Side-chain swaps in a minibinder against a phage gp6-like head-tail connector protein

The target is a phage gp6-like head-tail connector protein.

Target sequence: MNTPRVTADAVANHLALKDPAAARDQLDYAVAAVNEQVARWHGYTPEEPFTPSHLLGGIMLAAHLYRRRNTPGGVEQFNELGVAYVQRSDPHVSQLLGLGAWTPPRVG

Starting binder: SLEKLAKEMMKFYKIAMKKLGKHMSPEDLIEFQRDMLQDLKKMGEINPEIGKAMKKDIEELERELAEAEKELKKKKKKKQ

Predicted structure:
Amino acid sequence: MNTPRVTADAVANHLALKDPAAARDQLDYAVAAVNEQVARWHGYTPEEPFTPSHLLGGIMLAAHLYRRRNTPGGVEQFNELGVAYVQRSDPHVSQLLGLGAWTPPRVG
Amino acid sequence: SLEKLAKEMMKFYKIAMKKLGKHMSPEDLIEFQRDMLQDLKKMGEINPEIGKAMKKDIEELERELAEAEKELKKKKKKKQ
């Protein structure tokens, strides 16, 4: 039985968001970036679920990225973690860097 | 075990600091440390056994954050 990776719902619950639906697109982007990087940092295969510690850590990291999404420092951290990944799969990435509306992720 | 979970959380935090810190300004690094420390402390409040296991590490991180904030303020005063 597979333990899930980080989900937008888990991050929204962690952040105690008033309107999770309104944040969903930006949460999906942060979650996709974190899942990609955490798996790469720790050598996970694509089908391997995260350990509980990496799941919790990933939730905290995605929450940090979400909190900082509209700051210059937050944009830089998005670039470091996974904007390059999203840029390869979504030509509207400039909007995700705080210049406009977020576009849907292409994670699968 | 919860003790193992807490140790792995601290290890995860250190890896994230290393990976993100390469391109962070001192201000960005302080904000990252502050956010992560806040969430780690909250996790320890929700589950006291995890909090107990992380207590010394959290205290060390608090000292590191305080020292980093002090050094940043010193540099800003020197520039002005």
């Amino acid at each position: 039985m597979n333990t899930p990776r980080v989900t937008a719902d888990a991050v929204a619950n962690h952040l105690a968001l008033k309107d999770p639906a309104a944040a969903r697109d930006q949460l999906d982007y942060a979650v996709a970036a974190v899942n990609e990087q955490v798996a790469r940092w720790h050598g996970y295969t694509p089908e391997e679920p995260f350990t509980p510690s990496h799941l919790l850590g990933g939730i905290m990291l995605a929450a940090h990225l979400y909190r900082r999404r509209n700051t210059p420092g937050g944009v830089e951290q998005f670039n470091e973690l996974g904007v390059a990944y999203v840029q390869r799969s979504d030509p509207h990435v400039s909007q995700l860097l705080g210049l406009g509306a977020w576009t849907p992720p292409r994670v699968g | 075990s919860l003790e193992k979970l807490a140790k792995e959380m601290m290890k995860f935090y250190k890896i994230a600091m290393k990976k993100l810190g390469k391109h962070m300004s001192p201000e960005d690094l302080i904000e990252f440390q502050r956010d992560m420390l806040q969430d780690l402390k909250k996790m320890g409040e929700i589950n006291p056994e995890i909090g107990k296991a992380m207590k010394k590490d959290i205290e060390e991180l608090e000292r590191e954050l305080a020292e980093a904030e002090k050094e940043l303020k010193k540099k800003k005063k020197k520039k002005q």

All structures and effects on binding described here are computational predictions, not measurements.

1. The first step applies Met9Tyr/Phe32Tyr to the starting binder, the initial parent. Met9, in the binder's first helix, touches target Ser53, Leu56, Gly57 and Met60, while Phe32, in its second, lies against target Leu61 and His64. The variant ranks lower and is dropped. Tyr32 keeps its partners, but Tyr9 loses Ser53 and Leu56; polar hydroxyls may suit these largely nonpolar surfaces poorly.

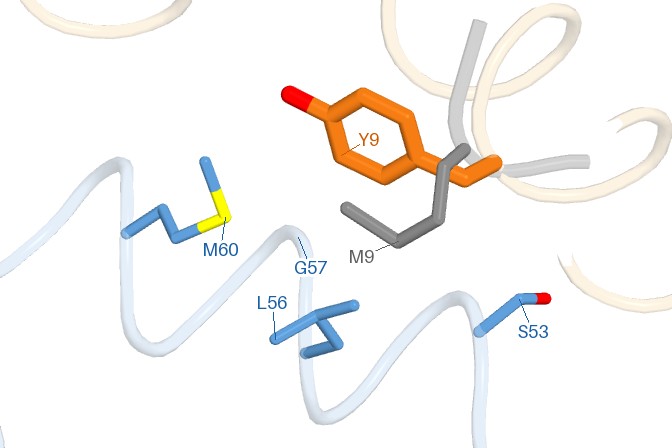
Met9Tyr beside target Ser53, Leu56, Gly57 and Met60, with the old side chain gray, the new one orange and target residues blue. Throughout, dashed lines are the polar contacts of just the one model drawn; the description keeps to bonds found in a majority of the models.

2. Lys19Gln/Leu40Glu alters a first-helix contact with target Trp41 and a second-helix contact with target Met60. Predicted affinity decreases sharply, and the parent stays. The variant cannot be placed reliably, so its contacts are unknown, but a carboxylate is probably a poor neighbor for methionine.

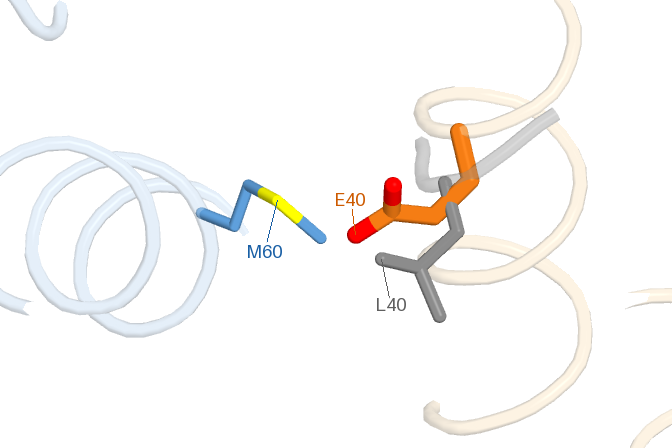
Leu40Glu near target Met60, overlaid on the parent's pose.

3. In Glu31Ala/Phe32Asn, the second helix gives up a glutamate salt-bridged to target Arg68 and the ring against target Leu61 and His64. The pair is predicted to diminish binding greatly and is discarded. No dependable complex emerges, perhaps because charge pairing and nonpolar cover vanish together.

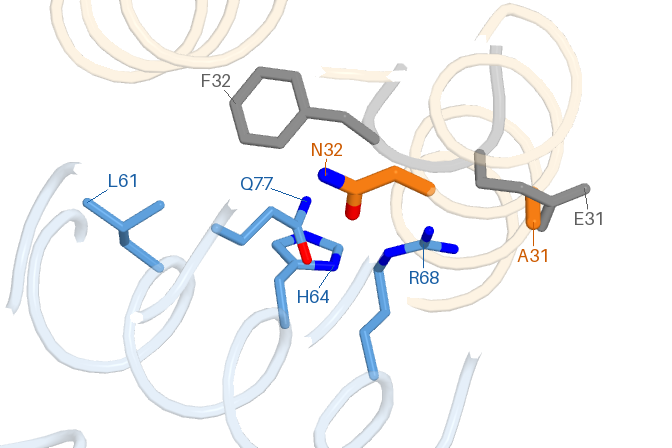
Phe32Asn and Glu31Ala with target Leu61, His64, Arg68 and Gln77.

4. Phe12Thr/Asp35His replaces a first-helix ring nestled among target Val38, Trp41, His54 and Gly57, and a second-helix aspartate that hydrogen-bonds to target His64 and pairs with Arg68. This design ranks far lower and is set aside. Its placement is uncertain; threonine probably underfills the ring's space, and histidine lacks the negative charge.

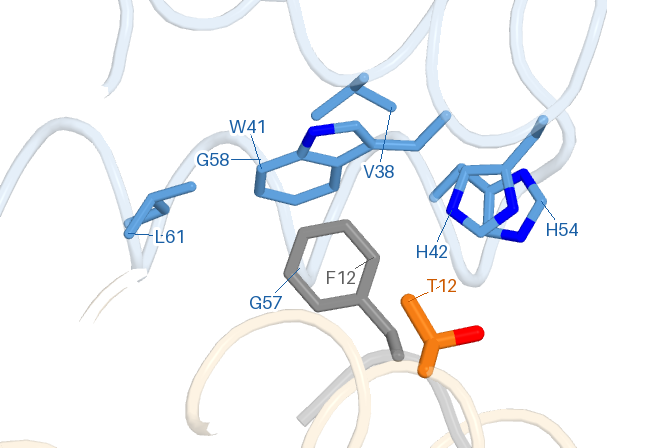
Phe12Thr overlaid on the parent's pose among target Val38, Trp41, His54 and Gly57.

5. Met9Phe/Phe32Leu revisits the methionine on target Ser53, Leu56, Gly57 and Met60 and the ring on target Leu61 and His64. Predicted affinity increases, making this the parent. Phe9 retains all but Ser53, and Leu32 touches only His64. Binder Phe12 gains target His42 and Leu61, while binder Leu5 trades its Leu56 contact for a backbone hydrogen bond to target Ser53, from which binder Glu8 withdraws. The nonpolar pair may let the helices settle more snugly, though neither swap can be credited alone.

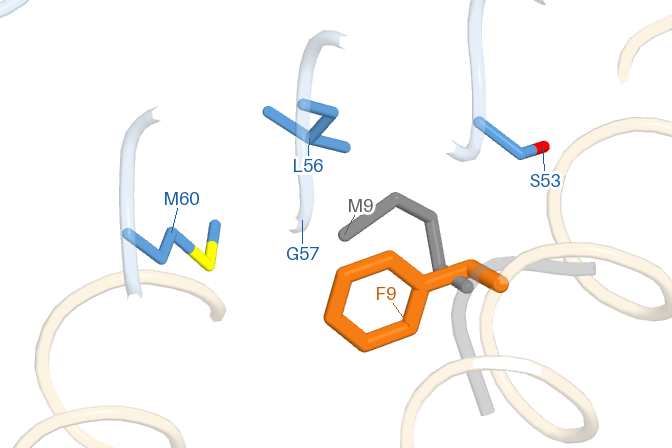
Met9Phe with target Ser53, Leu56, Gly57 and Met60.

6. Met36Ile/Asp39Gln changes the second helix, where Met36 covers target Met60 and Leu61, and Asp39 touches Met60, hydrogen-bonds to target His14 and forms a salt bridge with Arg67. A steep decrease in predicted affinity leaves the parent in place. The binding mode is unresolved, but glutamine cannot supply the charge, and branched isoleucine may lack methionine's reach.

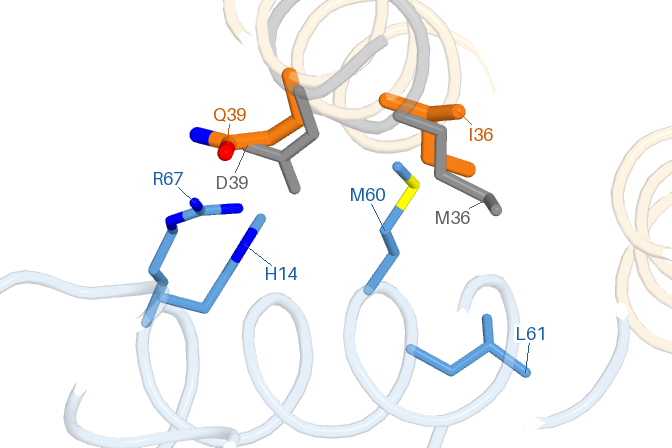
Asp39Gln and Met36Ile near target His14, Met60, Leu61 and Arg67, overlaid on the parent's pose.

7. Phe9Tyr/Asp39Glu adds a hydroxyl to the ring on target Leu56, Gly57 and Met60 and lengthens the acid bonded to target His14 and Arg67. The result ranks much lower and is rejected. Tyr9 loses Met60, and Glu39 still touches His14 and Met60 but makes neither polar bond. Binder Met24 gains target His64, while binder Asp35 loses its hydrogen bond there, and binder Glu31 and Met36 leave target Arg68 and Leu61, respectively. Charge alone seems insufficient without the matching geometry.

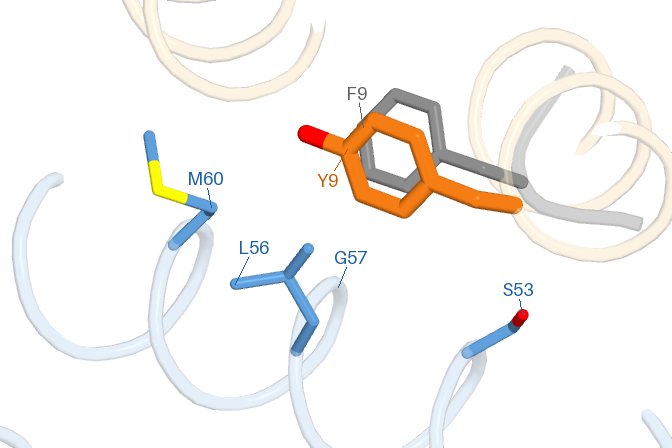
Phe9Tyr with target Ser53, Leu56, Gly57 and Met60.

8. Phe12Tyr/Asp39Glu combines the same lengthening of the His14 and Arg67 partner with a swap of the ring enclosed by target Val38, Trp41, His42, His54, Gly57 and Leu61. It is predicted to diminish binding severely and is not kept. No trustworthy pose results; the hydroxyl may crowd the pocket, although Glu39 could account for the loss.

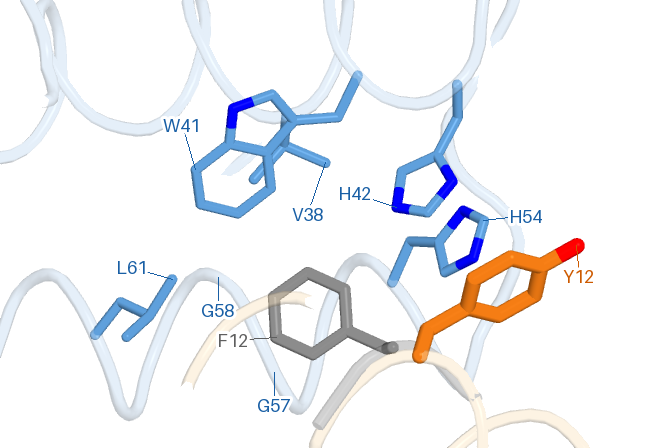
Phe12Tyr overlaid on the parent's pose among target Val38, Trp41, His42, His54, Gly57 and Leu61.

9. Glu8Arg/Leu20Ile acts on the first helix, where Glu8 grazes target Ser53 and Leu20 rests on target Trp41. The parent is retained, as the variant ranks far lower. Its position on the target is unclear, and the old contacts explain little, though isoleucine's branching may fit the tryptophan less well.

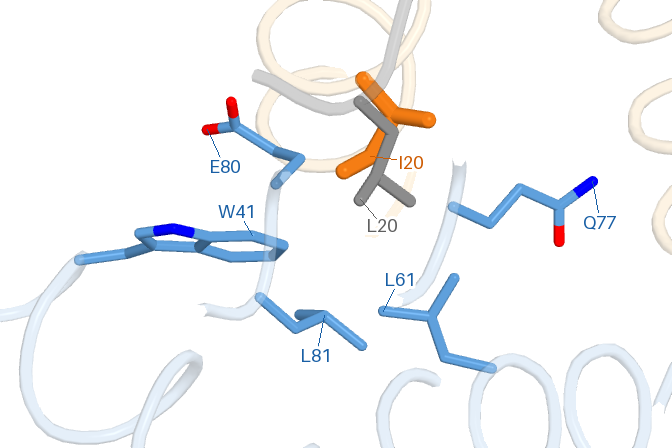
Leu20Ile overlaid on the parent's pose near target Trp41, Leu61 and Leu81.

10. Phe9Gln/Phe12Met removes the ring over target Leu56, Gly57 and Met60 and the neighboring ring in the pocket lined by target Val38 and His54. Predicted affinity decreases markedly, and neither swap is kept. The complex is poorly defined, plausibly because flexible side chains, one of them polar, cannot reproduce the broad aromatic surface.

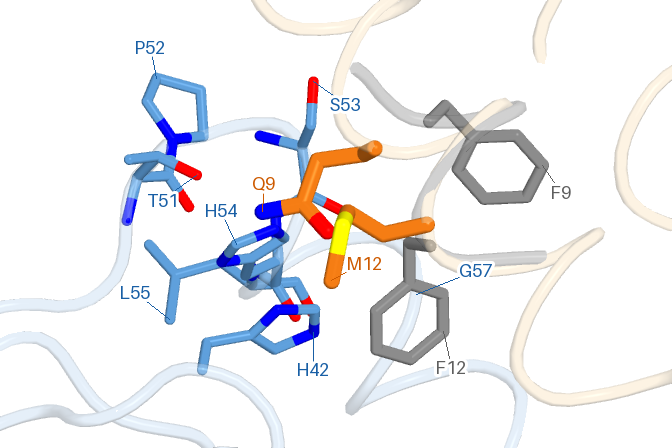
Phe12Met and Phe9Gln overlaid on the parent's pose near target His42, Ser53, His54 and Gly57.

11. Lys19Met/Met24Thr exchanges the lysine on target Trp41 and a loop methionine touching target Gln77. The design ranks far below the parent and is dropped. With no credible pose, the cause is open: lysine's charge may favor the tryptophan ring, or threonine may be too short.

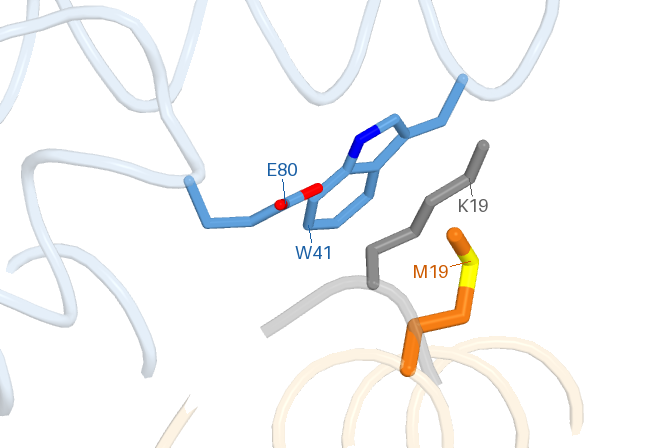
Lys19Met near target Trp41 and Glu80, overlaid on the parent's pose.

12. Asp35Ala/Leu40Tyr replaces the aspartate that bonds to target His64 and, in this parent, Arg67, along with the leucine on target Met60. These swaps are predicted to diminish binding substantially and are abandoned. The fit cannot be resolved, but alanine can make neither side-chain bond, and tyrosine may be too bulky.

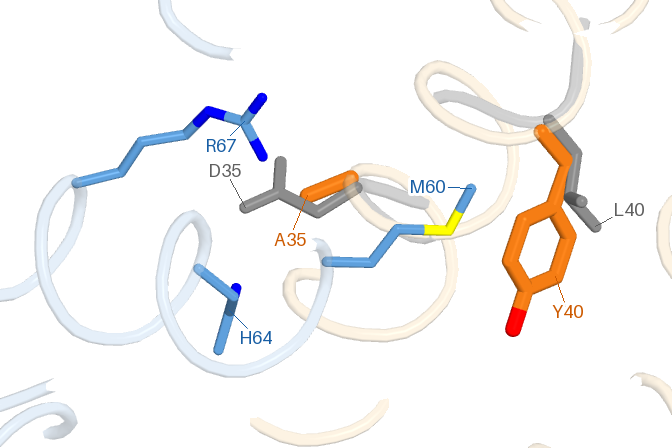
Asp35Ala and Leu40Tyr overlaid on the parent's pose by target Met60, His64 and Arg67.

13. Gln33Arg/Met43Lys changes two second-helix residues: Gln33, with no persistent target partner, and Met43, which touches target Leu56 and Met60. The pair is predicted to boost binding and becomes the parent. Arg33 likewise has no lasting partner, Lys43 keeps only Leu56, and binder Phe12 loses target Trp41. These contacts do not explain the gain; added positive charge might help the binder's own fold or its long-range attraction to the target.

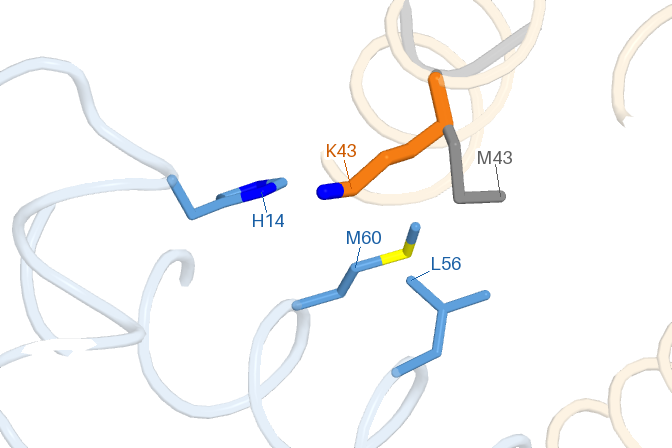
Met43Lys with target His14, Leu56 and Met60.

14. His23Gln/Lys42Arg swaps the histidine ending the first helix, against target Glu80, and a second-helix lysine without a regular target contact. Predicted affinity decreases steeply, so the parent stands. No reliable arrangement is found; histidine may complement the glutamate better than glutamine does.

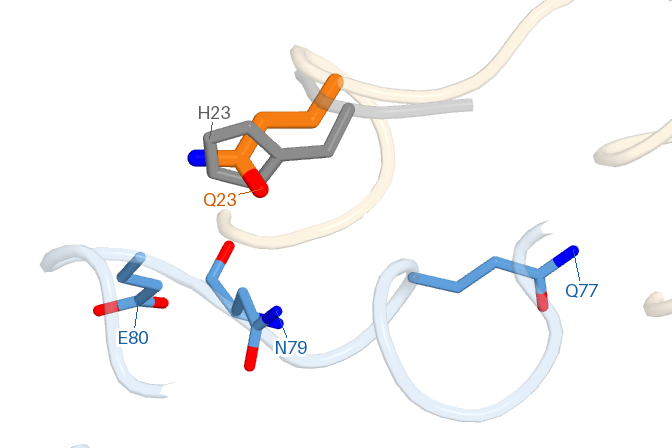
His23Gln overlaid on the parent's pose near target Gln77, Asn79 and Glu80.

15. Ile15Lys/His23Gln repeats the swap beside target Glu80 and also replaces a first-helix isoleucine touching target His42. This variant ranks far lower and is discarded. Its pose is again uncertain. The shared Gln23 is suspect but never tested alone, and a charge beside His42 could also be costly.

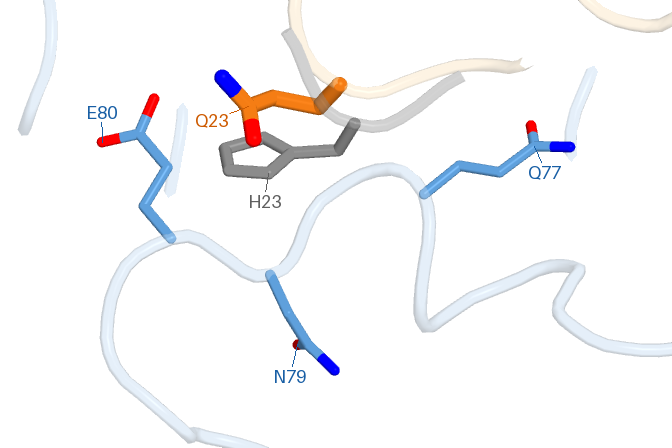
His23Gln with target Gln77, Asn79 and Glu80, overlaid on the parent's pose.

16. Glu31Asp/Ile50Phe shortens an acid that now only brushes target His64 and Arg68 and enlarges a third-helix residue with no stable target contact. A large decrease in predicted affinity rules the pair out. The variant has no well-defined placement, and such sparse contacts offer no explanation; disturbance of the binder's fold is possible.

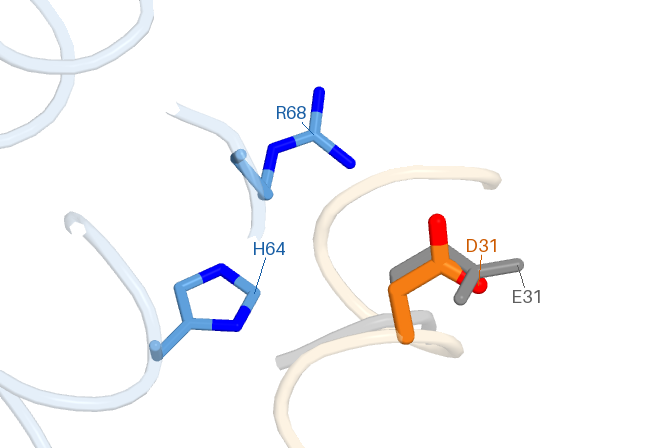
Glu31Asp overlaid on the parent's pose beside target His64 and Arg68.

17. Glu8Ser/Leu32Arg replaces the glutamate skimming target Thr51 and Ser53 and the leucine on target His64. It ranks much lower, leaving the parent unchanged. The complex is not reliably modelled, but Arg32 would bring positive charge near target Arg68, which may repel it.

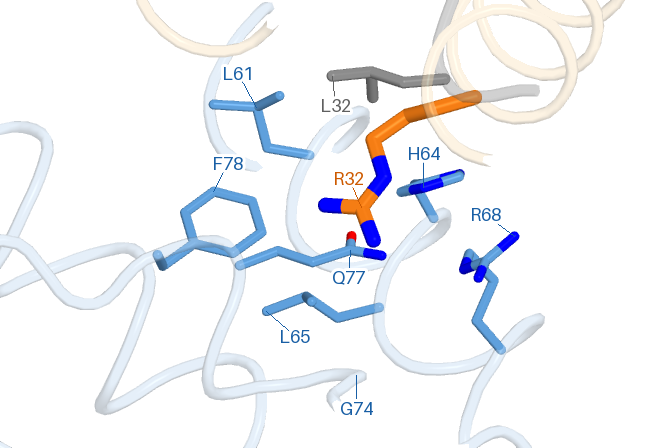
Leu32Arg overlaid on the parent's pose near target Leu61, His64 and Arg68.

18. Glu8Leu/Phe9His alters that same glutamate near target Thr51 and Ser53, together with the ring covering target Leu56, Gly57 and Met60. The combination is predicted to diminish binding strongly and is rejected. No convincing pose remains, and histidine may be too polar for this patch.

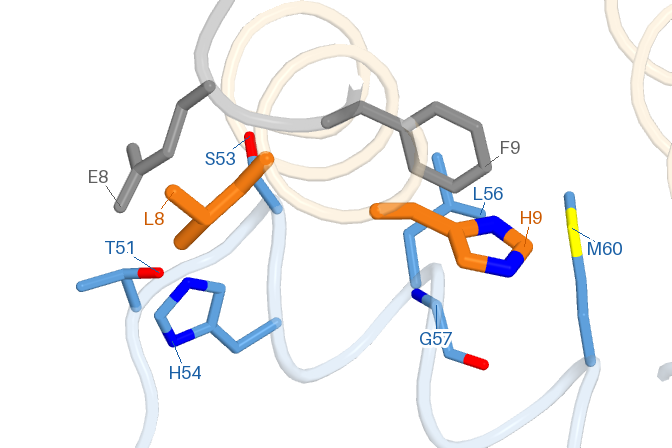
Phe9His and Glu8Leu overlaid on the parent's pose near target Thr51, Ser53, Leu56, Gly57 and Met60.

The best design is that of step 13, carrying Met9Phe/Phe32Leu/Gln33Arg/Met43Lys. It ranks far higher than the starting binder, and its interface is predicted with confidence.

Final binder: SLEKLAKEFMKFYKIAMKKLGKHMSPEDLIELRRDMLQDLKKKGEINPEIGKAMKKDIEELERELAEAEKELKKKKKKKQ

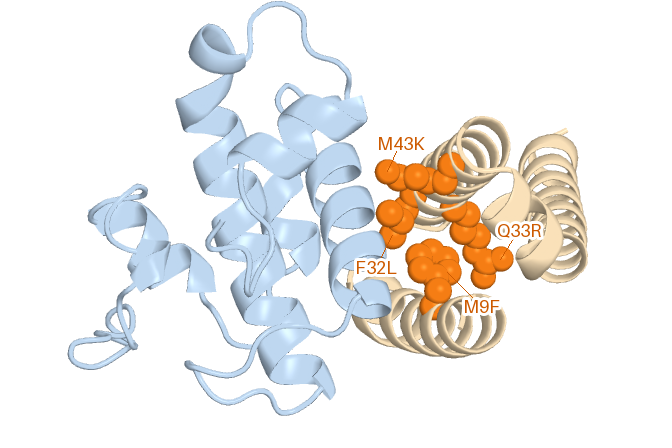
The final complex, with the target pale blue, the binder pale orange and side chains that differ from the start as orange spheres.

Because every swap is tested in a pair, preferences at single positions remain inferences. The predictions favor a nonpolar center: binder Phe9 over target Leu56, Gly57 and Met60, Phe12 among target Val38, His42, His54, Gly57 and Leu61, Met36 and Leu40 on target Met60, and Leu32 against target His64. Beside it they favor short acids, with binder Asp35 and Asp39 hydrogen-bonded to target His64 and His14, respectively, and both paired with target Arg67. At the edges they favor keeping binder Ile15 by target His42, Lys19 and Leu20 on target Trp41, and His23 and Met24 against the target's Glu80 and Gln77, while Arg33 and Lys43 are favored together for reasons the contacts leave unclear. The changes to avoid, on these predictions, are polar or hydroxyl-bearing replacements at binder positions 9, 12, 32 and 40, loss of the acid at 35, and lengthening or neutralizing the one at 39.